Designing a small helical binder for PhoP

The site on this target mixes two kinds of chemistry. Exposed hydrophobic side chains, among them leucine, valine, phenylalanine and proline, lie beside a positively charged arginine and lysine. A binder has to cover the greasy surface while accommodating the charges next to it.

The target is the alkaline phosphatase synthesis transcriptional regulatory protein PhoP from Planctomycetota, possibly just one domain of it. All structures and outcomes here are computer predictions, and none has been measured.

Target sequence: MEIKKILIAEDNPGLARVLAFKFKSCGYTPVSCADGQLAWDAFQADQFAAVVSDQEMPNMTGVELCQHVRSVNPDIPLFLVTGRQLELANTDAVASLDLSQIFAKPFSPGNVVKAVEAAIVKCGASA

Starting binder: NKLSEAEKRDKIETLLEDLRLFAGEQMKLMIDYAKAGDRKKLRKAFYELKEFREGTMEIIEAVLNQ

Modelled complex:
Amino acid sequence: MEIKKILIAEDNPGLARVLAFKFKSCGYTPVSCADGQLAWDAFQADQFAAVVSDQEMPNMTGVELCQHVRSVNPDIPLFLVTGRQLELANTDAVASLDLSQIFAKPFSPGNVVKAVEAAIVKCGASA
Amino acid sequence: NKLSEAEKRDKIETLLEDLRLFAGEQMKLMIDYAKAGDRKKLRKAFYELKEFREGTMEIIEAVLNQ
Repeated sequence: MEIKKILIAEDNPGLARVLAFKFKSCGYTPVSCADGQLAWDAFQADQFAAVVSDQEMPNMTGVELCQHVRSVNPDIPLFLVTGRQLELANTDAVASLDLSQIFAKPFSPGNVVKAVEAAIVKCGASA
Repeated sequence: NKLSEAEKRDKIETLLEDLRLFAGEQMKLMIDYAKAGDRKKLRKAFYELKEFREGTMEIIEAVLNQ
């Protein structure tokens, strides 16, 4: 697999850095954006293997970002991180997005990376 | 969403090990930048470490509150 970039949308700079470090330590190239609009701009400017987004962001929520991504890429693995996992998972908006996983806060950076890795492998095998 | 005590310990241990590794890398960079007199890069490496530590502590606090 040639694409190693992971788009990370997270407005908390410490959380973004912790997550990016874990992706980098596992051989990925993390690209971190502080809000959903910046993440959407970055997504349109480059190729990514997966998107990991916080739900609770200024300007554009994680669901809104994922909706934009799905409008142009039906297959890329999408992940949300939220303090409201169960509530969010039961919405019609989420049902239509074909998310790979929603992580509850507090999240384990290692577990997030493992789930993203598995989804990328599965996506590549099915392609 | 309830975490077992074993899960809490494992998450915290992993987070602290990642912090230790990141801090070690950043301290090496800071030493090199100080020797080179590169104050911009030194300051950048310092604030990156500070941000990482803050993010780590935020996650640990959330784990402890579960």

The binder meets the site with two helices. The first faces the target's Phe21, Lys22 and Pro109, while the second runs from the target's Pro13 and Arg17 across Leu15 and Val18 to the loop holding Pro106. Each variant is compared with the parent, the best design up to that point. Substitutions are always in the binder.

The first variant combines Thr14→Asp in the first helix with Ile59→Leu in the second. Thr14 only grazes the target's Lys22, while Ile59 rests against its Leu15, Phe107 and Pro109. The pair is expected to help, and this variant becomes the parent. Asp14 forms a salt bridge with Lys22, Leu59 keeps the same hydrophobic partners, and the binder's Leu21 now reaches the target's Phe21. The new charge pair is a plausible cause, though improved packing could contribute.

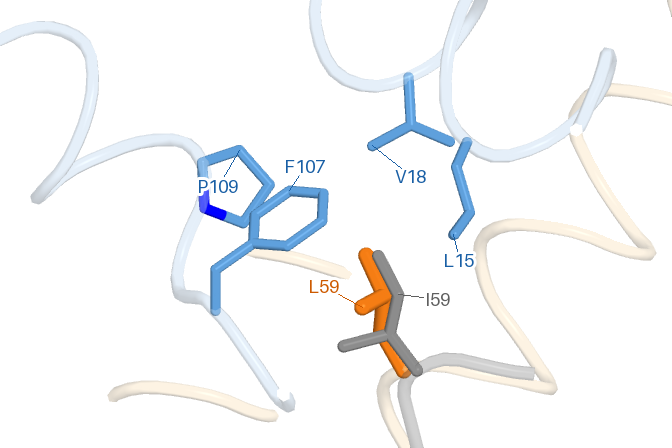
Ile59→Leu beside the target's Leu15, Val18, Phe107 and Pro109, with the old side chain gray, the new one orange and target residues blue. Throughout, dashed lines are the polar contacts of just the one model drawn; the text follows the consensus of the predictions, so the two can differ.

Asp18→Arg and Glu48→Met come next. Asp18, in the first helix, lies against the target's Phe21 and pairs with Lys22; Glu48, in the second, lies along Arg17 and pairs with it. The changes are expected to hurt badly, and no reliable bound structure emerges. Losing both salt bridges and placing a positive charge near Lys22 probably suits this basic surface poorly.

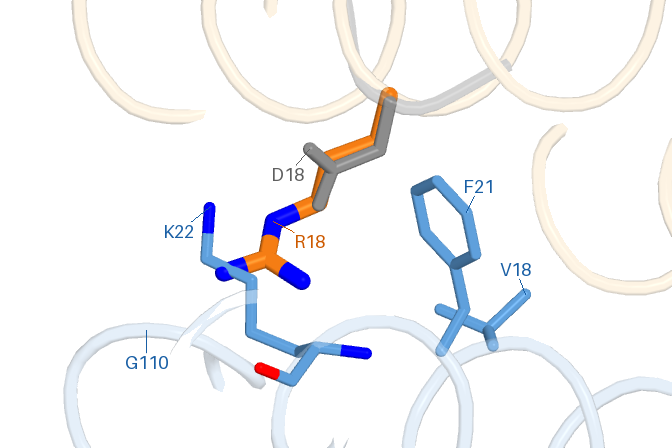
Asp18→Arg, laid onto the parent's pose, near the target's Val18, Phe21 and Lys22.

Phe52→Leu and Leu59→Phe exchange side chains along the second helix. Phe52 covers the target's Arg17, Val18 and Phe21, and Leu59 contacts its Leu15, Phe107 and Pro109. The swap is expected to hurt severely, leaving the binder's placement uncertain. Overall composition is unchanged, which suggests that side-chain shape at each position matters.

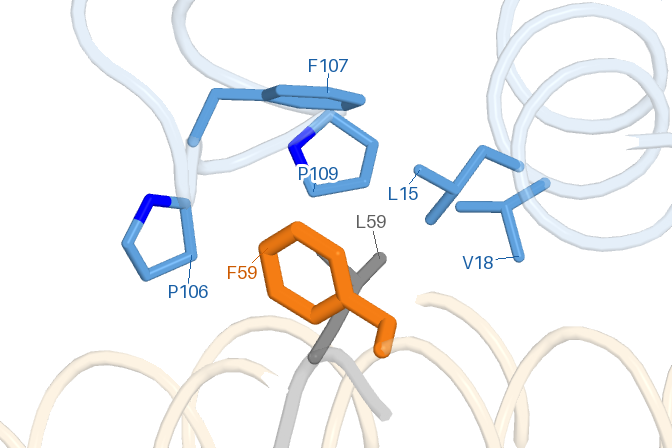
Leu59→Phe among the target's Leu15, Val18, Phe107 and Pro109.

Gly55→Trp is paired with Glu58→Ala, also in the second helix. Gly55 sits just within reach of the target's Gly14, Leu15 and Val18, and Glu58 hydrogen-bonds to Asn12. Together they are expected to hurt a great deal. Trp55 takes up a hydrogen bond to Asn12 and presses against Asn12, Gly14 and Leu15, and the binder's Phe22 reaches Arg17. However, Ala58 makes no lasting contact and Leu59 loses the target's Leu15. The bulky ring may prop the helix away from the surface.

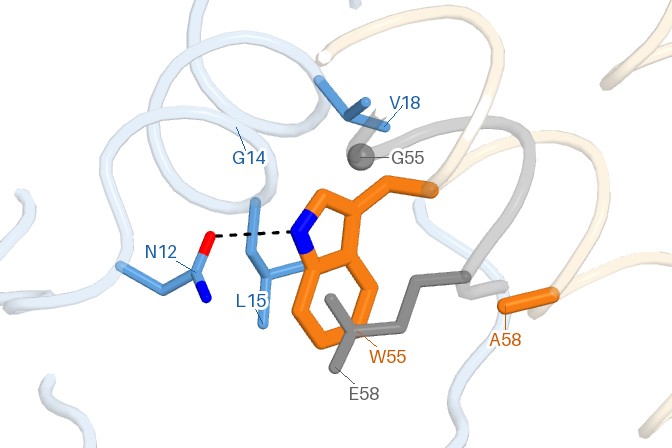
Gly55→Trp and Glu58→Ala with the target's Asn12, Gly14, Leu15 and Val18.

Another second-helix variant carries Leu42→Phe and Glu51→Tyr. Leu42 has no persistent target contact, whereas Glu51 touches the target's Pro13 and forms a salt bridge with Arg17. This combination is expected to help, and both substitutions pass into the parent. Tyr51 lies against Pro13 and Arg17, and Leu59 gains the target's Val18. An aromatic face can stack on both proline and arginine, which may repay the lost bridge. Phe42 stays off the interface, though an indirect effect is possible.

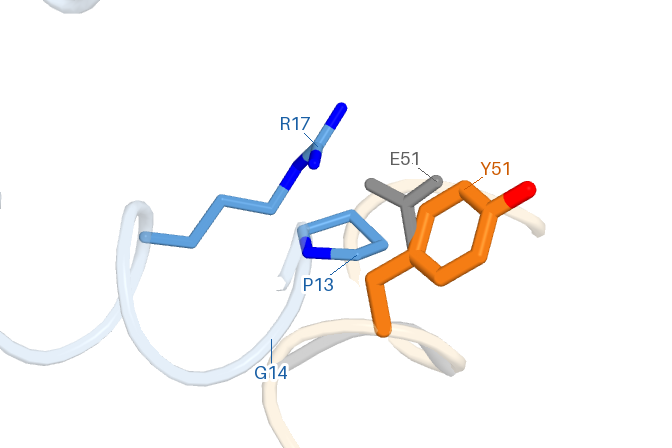
Glu51→Tyr next to the target's Pro13, Gly14 and Arg17.

With Phe22→Leu and Ala62→Leu, one residue changes in each helix. Phe22, in the first, rests on the target's Phe21, and Ala62 sits against Pro106. The two are expected to hurt heavily, and the predicted complex is too uncertain to interpret. Loss of ring-to-ring packing and crowding at the proline are both possible causes.

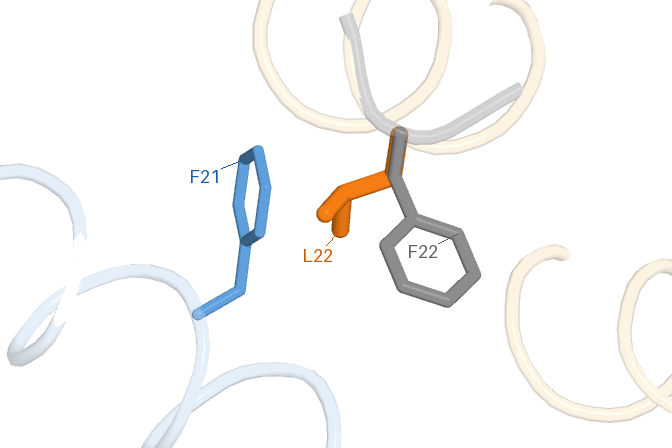
Phe22→Leu, laid onto the parent's pose, by the target's Phe21.

Phe22→Leu is then combined with Phe52→Leu. Both original rings contact the target's Phe21, and Phe52 also spans Arg17 and Val18. Replacing them is expected to hurt greatly, with no dependable binding arrangement. Leucine is hydrophobic too, but presumably cannot supply the same broad, flat surface.

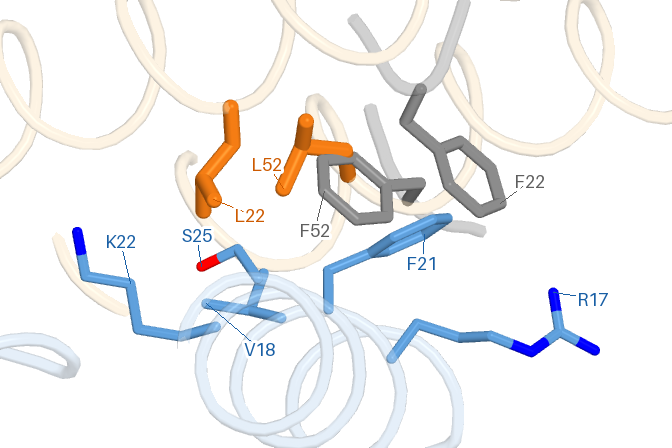
Phe52→Leu and Phe22→Leu around the target's Arg17, Val18, Phe21 and Lys22.

Phe52→Ala with Ala62→Phe moves a ring along the second helix, from the target's Arg17, Val18 and Phe21 to the position facing Pro106. The move is expected to hurt considerably. Ala52 only brushes Val18, while Phe62 finds no partner beyond Pro106. The binder's Asp18 also trades its packing against Phe21 for Lys22. A ring at the edge apparently cannot make up for a gap in the middle.

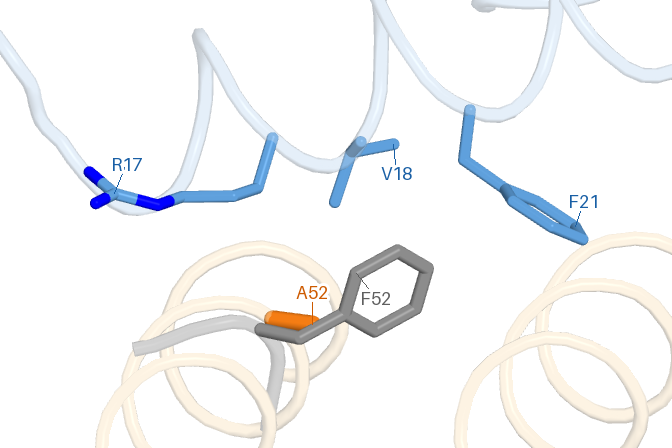
Phe52→Ala facing the target's Arg17, Val18 and Phe21.

Glu48→Asp and Phe52→Thr shorten two side chains that meet the target's Arg17, the first through a salt bridge and the second as part of its contact with Val18 and Phe21. This is expected to hurt sharply. Asp48 keeps the bridge but no longer packs along the arginine, Thr52 merely skims Gly14, Arg17 and Val18, and the binder's Asp18 loses Phe21. Since the charge pair survives, lost packing is the likelier explanation.

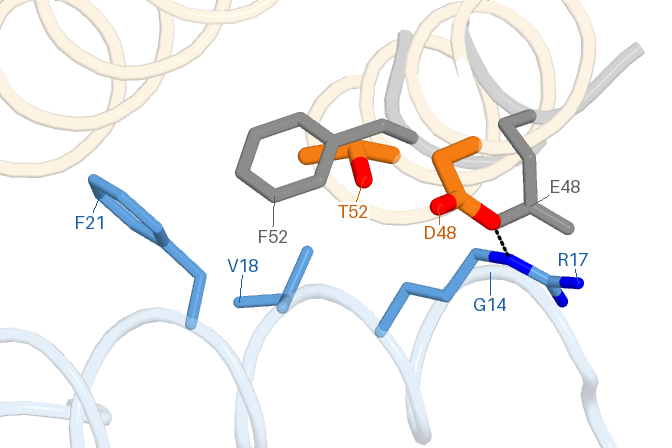
Phe52→Thr and Glu48→Asp with the target's Gly14, Arg17, Val18 and Phe21.

In the first helix, Asp18→Phe accompanies Phe22→Val. Both old residues touch the target's Phe21, and Asp18 also pairs with Lys22. The substitutions are expected to hurt substantially, and the binder finds no well-defined position. A new ring at 18 seems a poor exchange for a salt bridge and the ring at 22, and valine is also less comfortable in a helix.

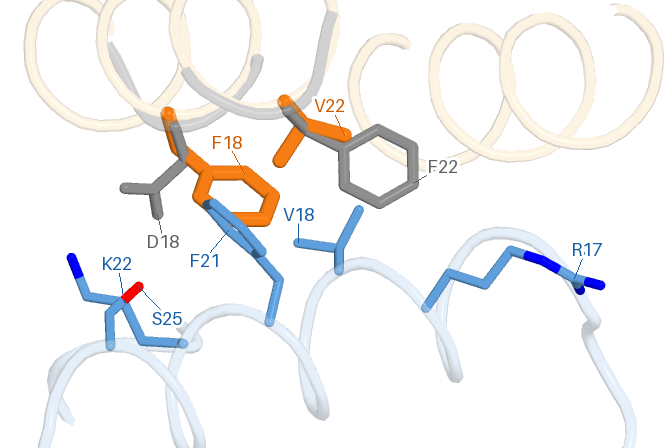
Asp18→Phe and Phe22→Val, laid onto the parent's pose, near the target's Arg17, Phe21 and Lys22.

Phe52→Trp and Ala62→Leu enlarge the residue over the target's Arg17, Val18 and Phe21 and the one against Pro106. The added bulk is expected to hurt badly, giving no trustworthy complex. Tryptophan may not fit where phenylalanine does, but Leu62 appeared in an earlier setback and could be responsible here.

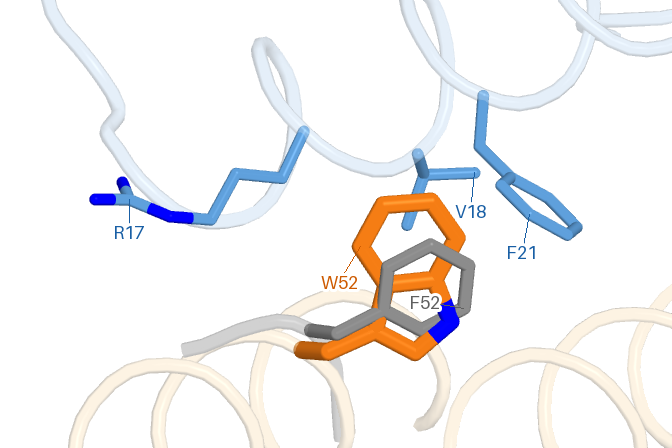
Phe52→Trp, laid onto the parent's pose, over the target's Arg17, Val18 and Phe21.

Glu48→Leu and Glu58→Asp alter two acids of the second helix. Glu48 packs and pairs with the target's Arg17, while Glu58 hydrogen-bonds to Asn12 and touches the target's Leu15. The variant is expected to hurt by a wide margin, and its docking is unresolved. Leucine cannot form the salt bridge, and aspartate may fall short of Asn12.

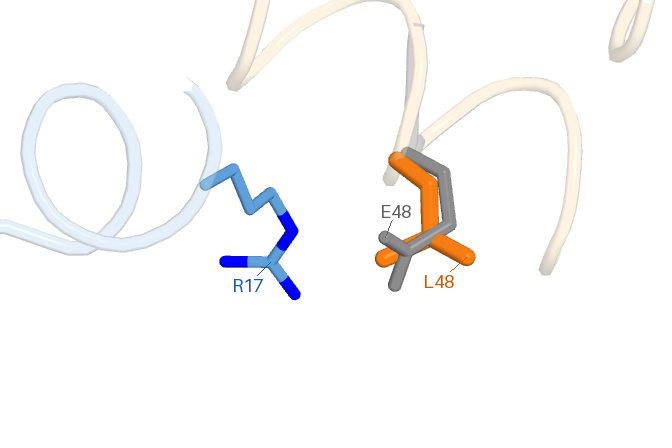
Glu48→Leu, laid onto the parent's pose, beside the target's Arg17.

Phe22→Val returns alongside Glu48→Tyr, replacing a ring on the target's Phe21 and an acid paired with Arg17. These changes are expected to hurt severely, with no credible pose. Tyrosine may not substitute for glutamate here as it does at 51, perhaps because Arg17 is left without an acidic partner, although Val22 could also explain the result.

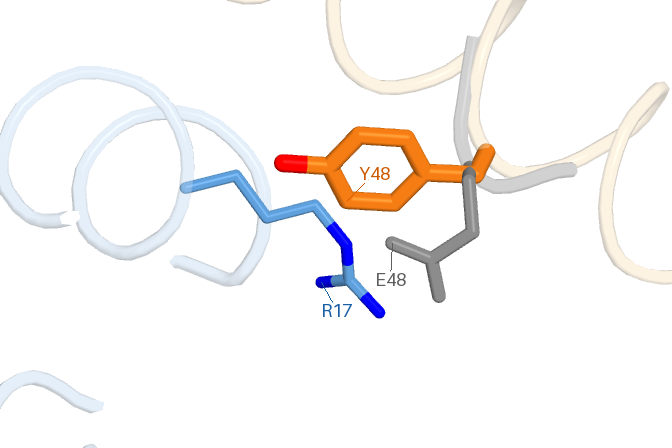
Glu48→Tyr, laid onto the parent's pose, beside the target's Arg17.

Lys11→Gln and Phe22→Tyr both fall in the first helix. Lys11 makes only glancing contact with the target's Ser108 and Asn111, and Phe22 rests on Phe21. The pair is expected to help, so it is carried into the parent. Gln11 remains a marginal contact and Tyr22 keeps the packing on Phe21. The contacts do not explain the gain, though this substitution at 22, unlike the others, preserves the aromatic ring.

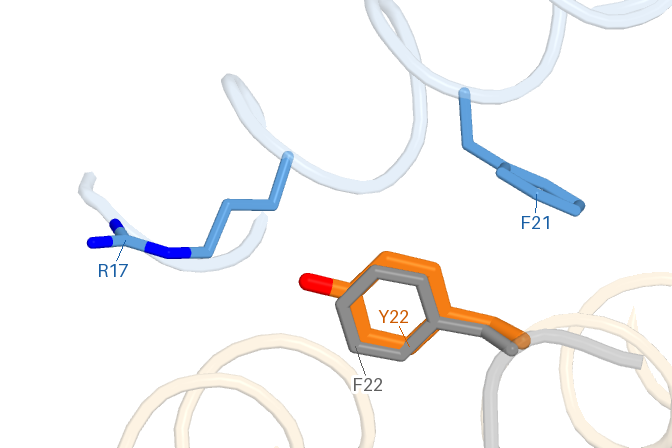
Phe22→Tyr near the target's Arg17 and Phe21.

Gln11→Ala and Asp14→Val follow in the same helix. Gln11 grazes the target's Ser108 and Asn111, while Asp14 pairs with Lys22. The substitutions are expected to hurt greatly, and no bound arrangement is predicted with confidence. Loss of the salt bridge is a likely contributor, in keeping with the gain when Asp14 arrived.

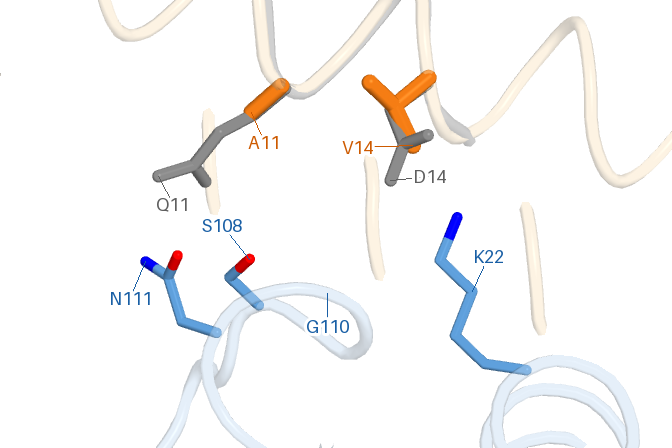
Asp14→Val and Gln11→Ala, laid onto the parent's pose, near the target's Lys22, Ser108 and Asn111.

Gln11→Ala is next joined by Tyr51→Glu. Gln11 lightly touches the target's Ser108 and Asn111, and Tyr51 covers Pro13 and Arg17. This is expected to hurt, though less than the previous variant. Ala11 just reaches Ser108, and Glu51 restores a salt bridge with Arg17 but does not pack on Pro13. Elsewhere, the binder's Asp18, Tyr22 and Leu59 gain packing on Lys22, Arg17 and Phe107, respectively. Asp14 loses its bridge, Leu21 loses the target's Phe21, and Glu58 loses the target's Leu15. The ring at 51 may help seat the whole binder, but Ala11 could share the blame.

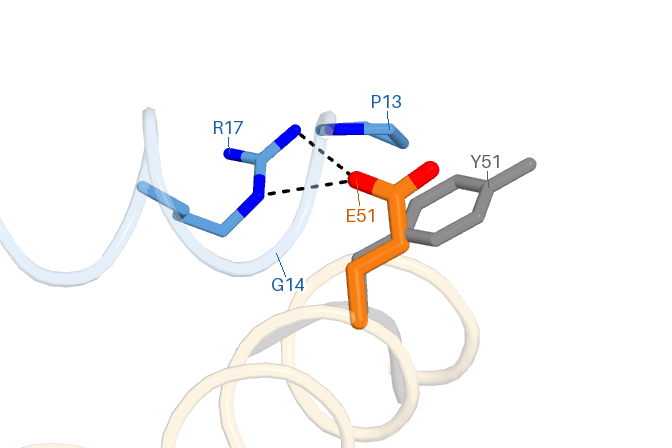
Tyr51→Glu next to the target's Pro13, Gly14 and Arg17.

Leu21→Tyr and Gly55→Ala add size to each helix. The binder's Leu21 contacts the target's Phe21, and Gly55 lies close to its Gly14, Leu15 and Val18. The two are expected to hurt heavily, leaving the binding mode in doubt. As with Trp55, there may be no room for a side chain at 55, although Tyr21 could be the problem.

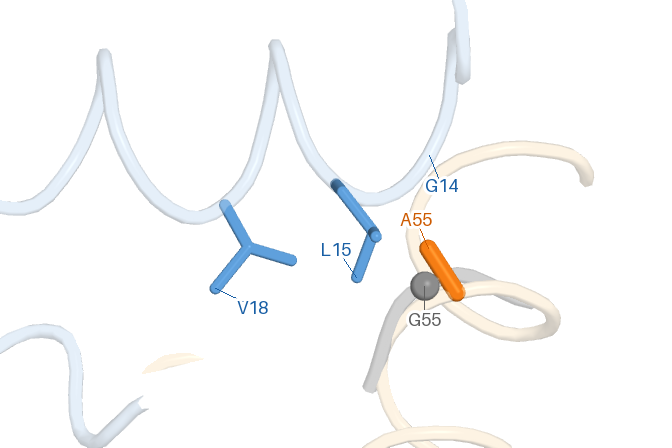
Gly55→Ala, laid onto the parent's pose, facing the target's Gly14, Leu15 and Val18.

Gln11→Glu and Tyr51→His change the residue skirting the target's Ser108 and Asn111 and the ring on Pro13 and Arg17. They are expected to make little difference, and the parent stands. Glu11 hydrogen-bonds to Ser108 and packs against it, while His51 keeps tyrosine's partners. Either ring may serve at 51, or a gain at one position may offset a loss at the other.

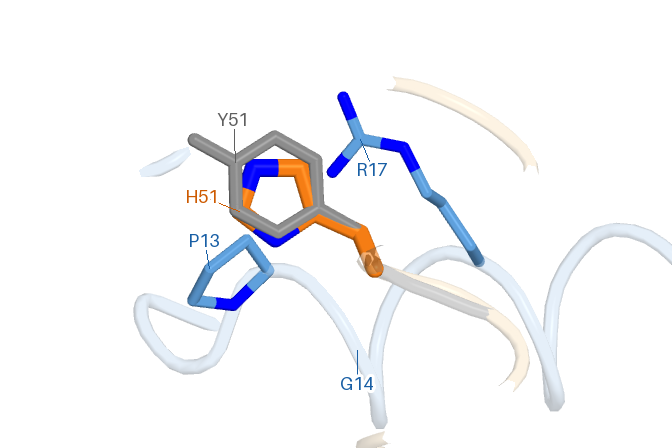
Tyr51→His next to the target's Pro13, Gly14 and Arg17.

The best design overall carries Lys11→Gln, Thr14→Asp, Phe22→Tyr, Leu42→Phe, Glu51→Tyr and Ile59→Leu. It is expected to bind far better than the starting binder, and its interface is predicted with confidence.

Final binder: NKLSEAEKRDQIEDLLEDLRLYAGEQMKLMIDYAKAGDRKKFRKAFYELKYFREGTMELIEAVLNQ

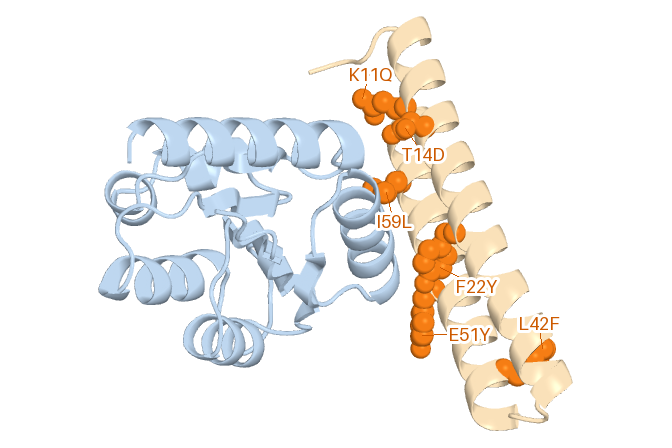
The final complex, with the target pale blue, the binder pale orange and the side chains that differ from the start as orange spheres.

Because substitutions came in pairs, each position's role is an inference. The predictions favor a binder with Phe52 over the target's Arg17, Val18 and Phe21, and an aromatic residue at 22 against Phe21, supported by the binder's Leu21 and Glu25. They favor tyrosine, or perhaps histidine, at 51 on Pro13 and Arg17. Leu59 covers the target's Leu15, Val18 and Pro109, and the binder's own Leu15 also meets Pro109. Around this core they favor acids: Asp14 and Asp18 for the target's Lys22, Glu48 for Arg17 and Glu58 for Asn12. The predictions argue against removing or shortening those acids, resizing Phe52, putting an aliphatic side chain at 22, or adding bulk at Gly55 and Ala62, where the second helix appears to need a close approach to the target.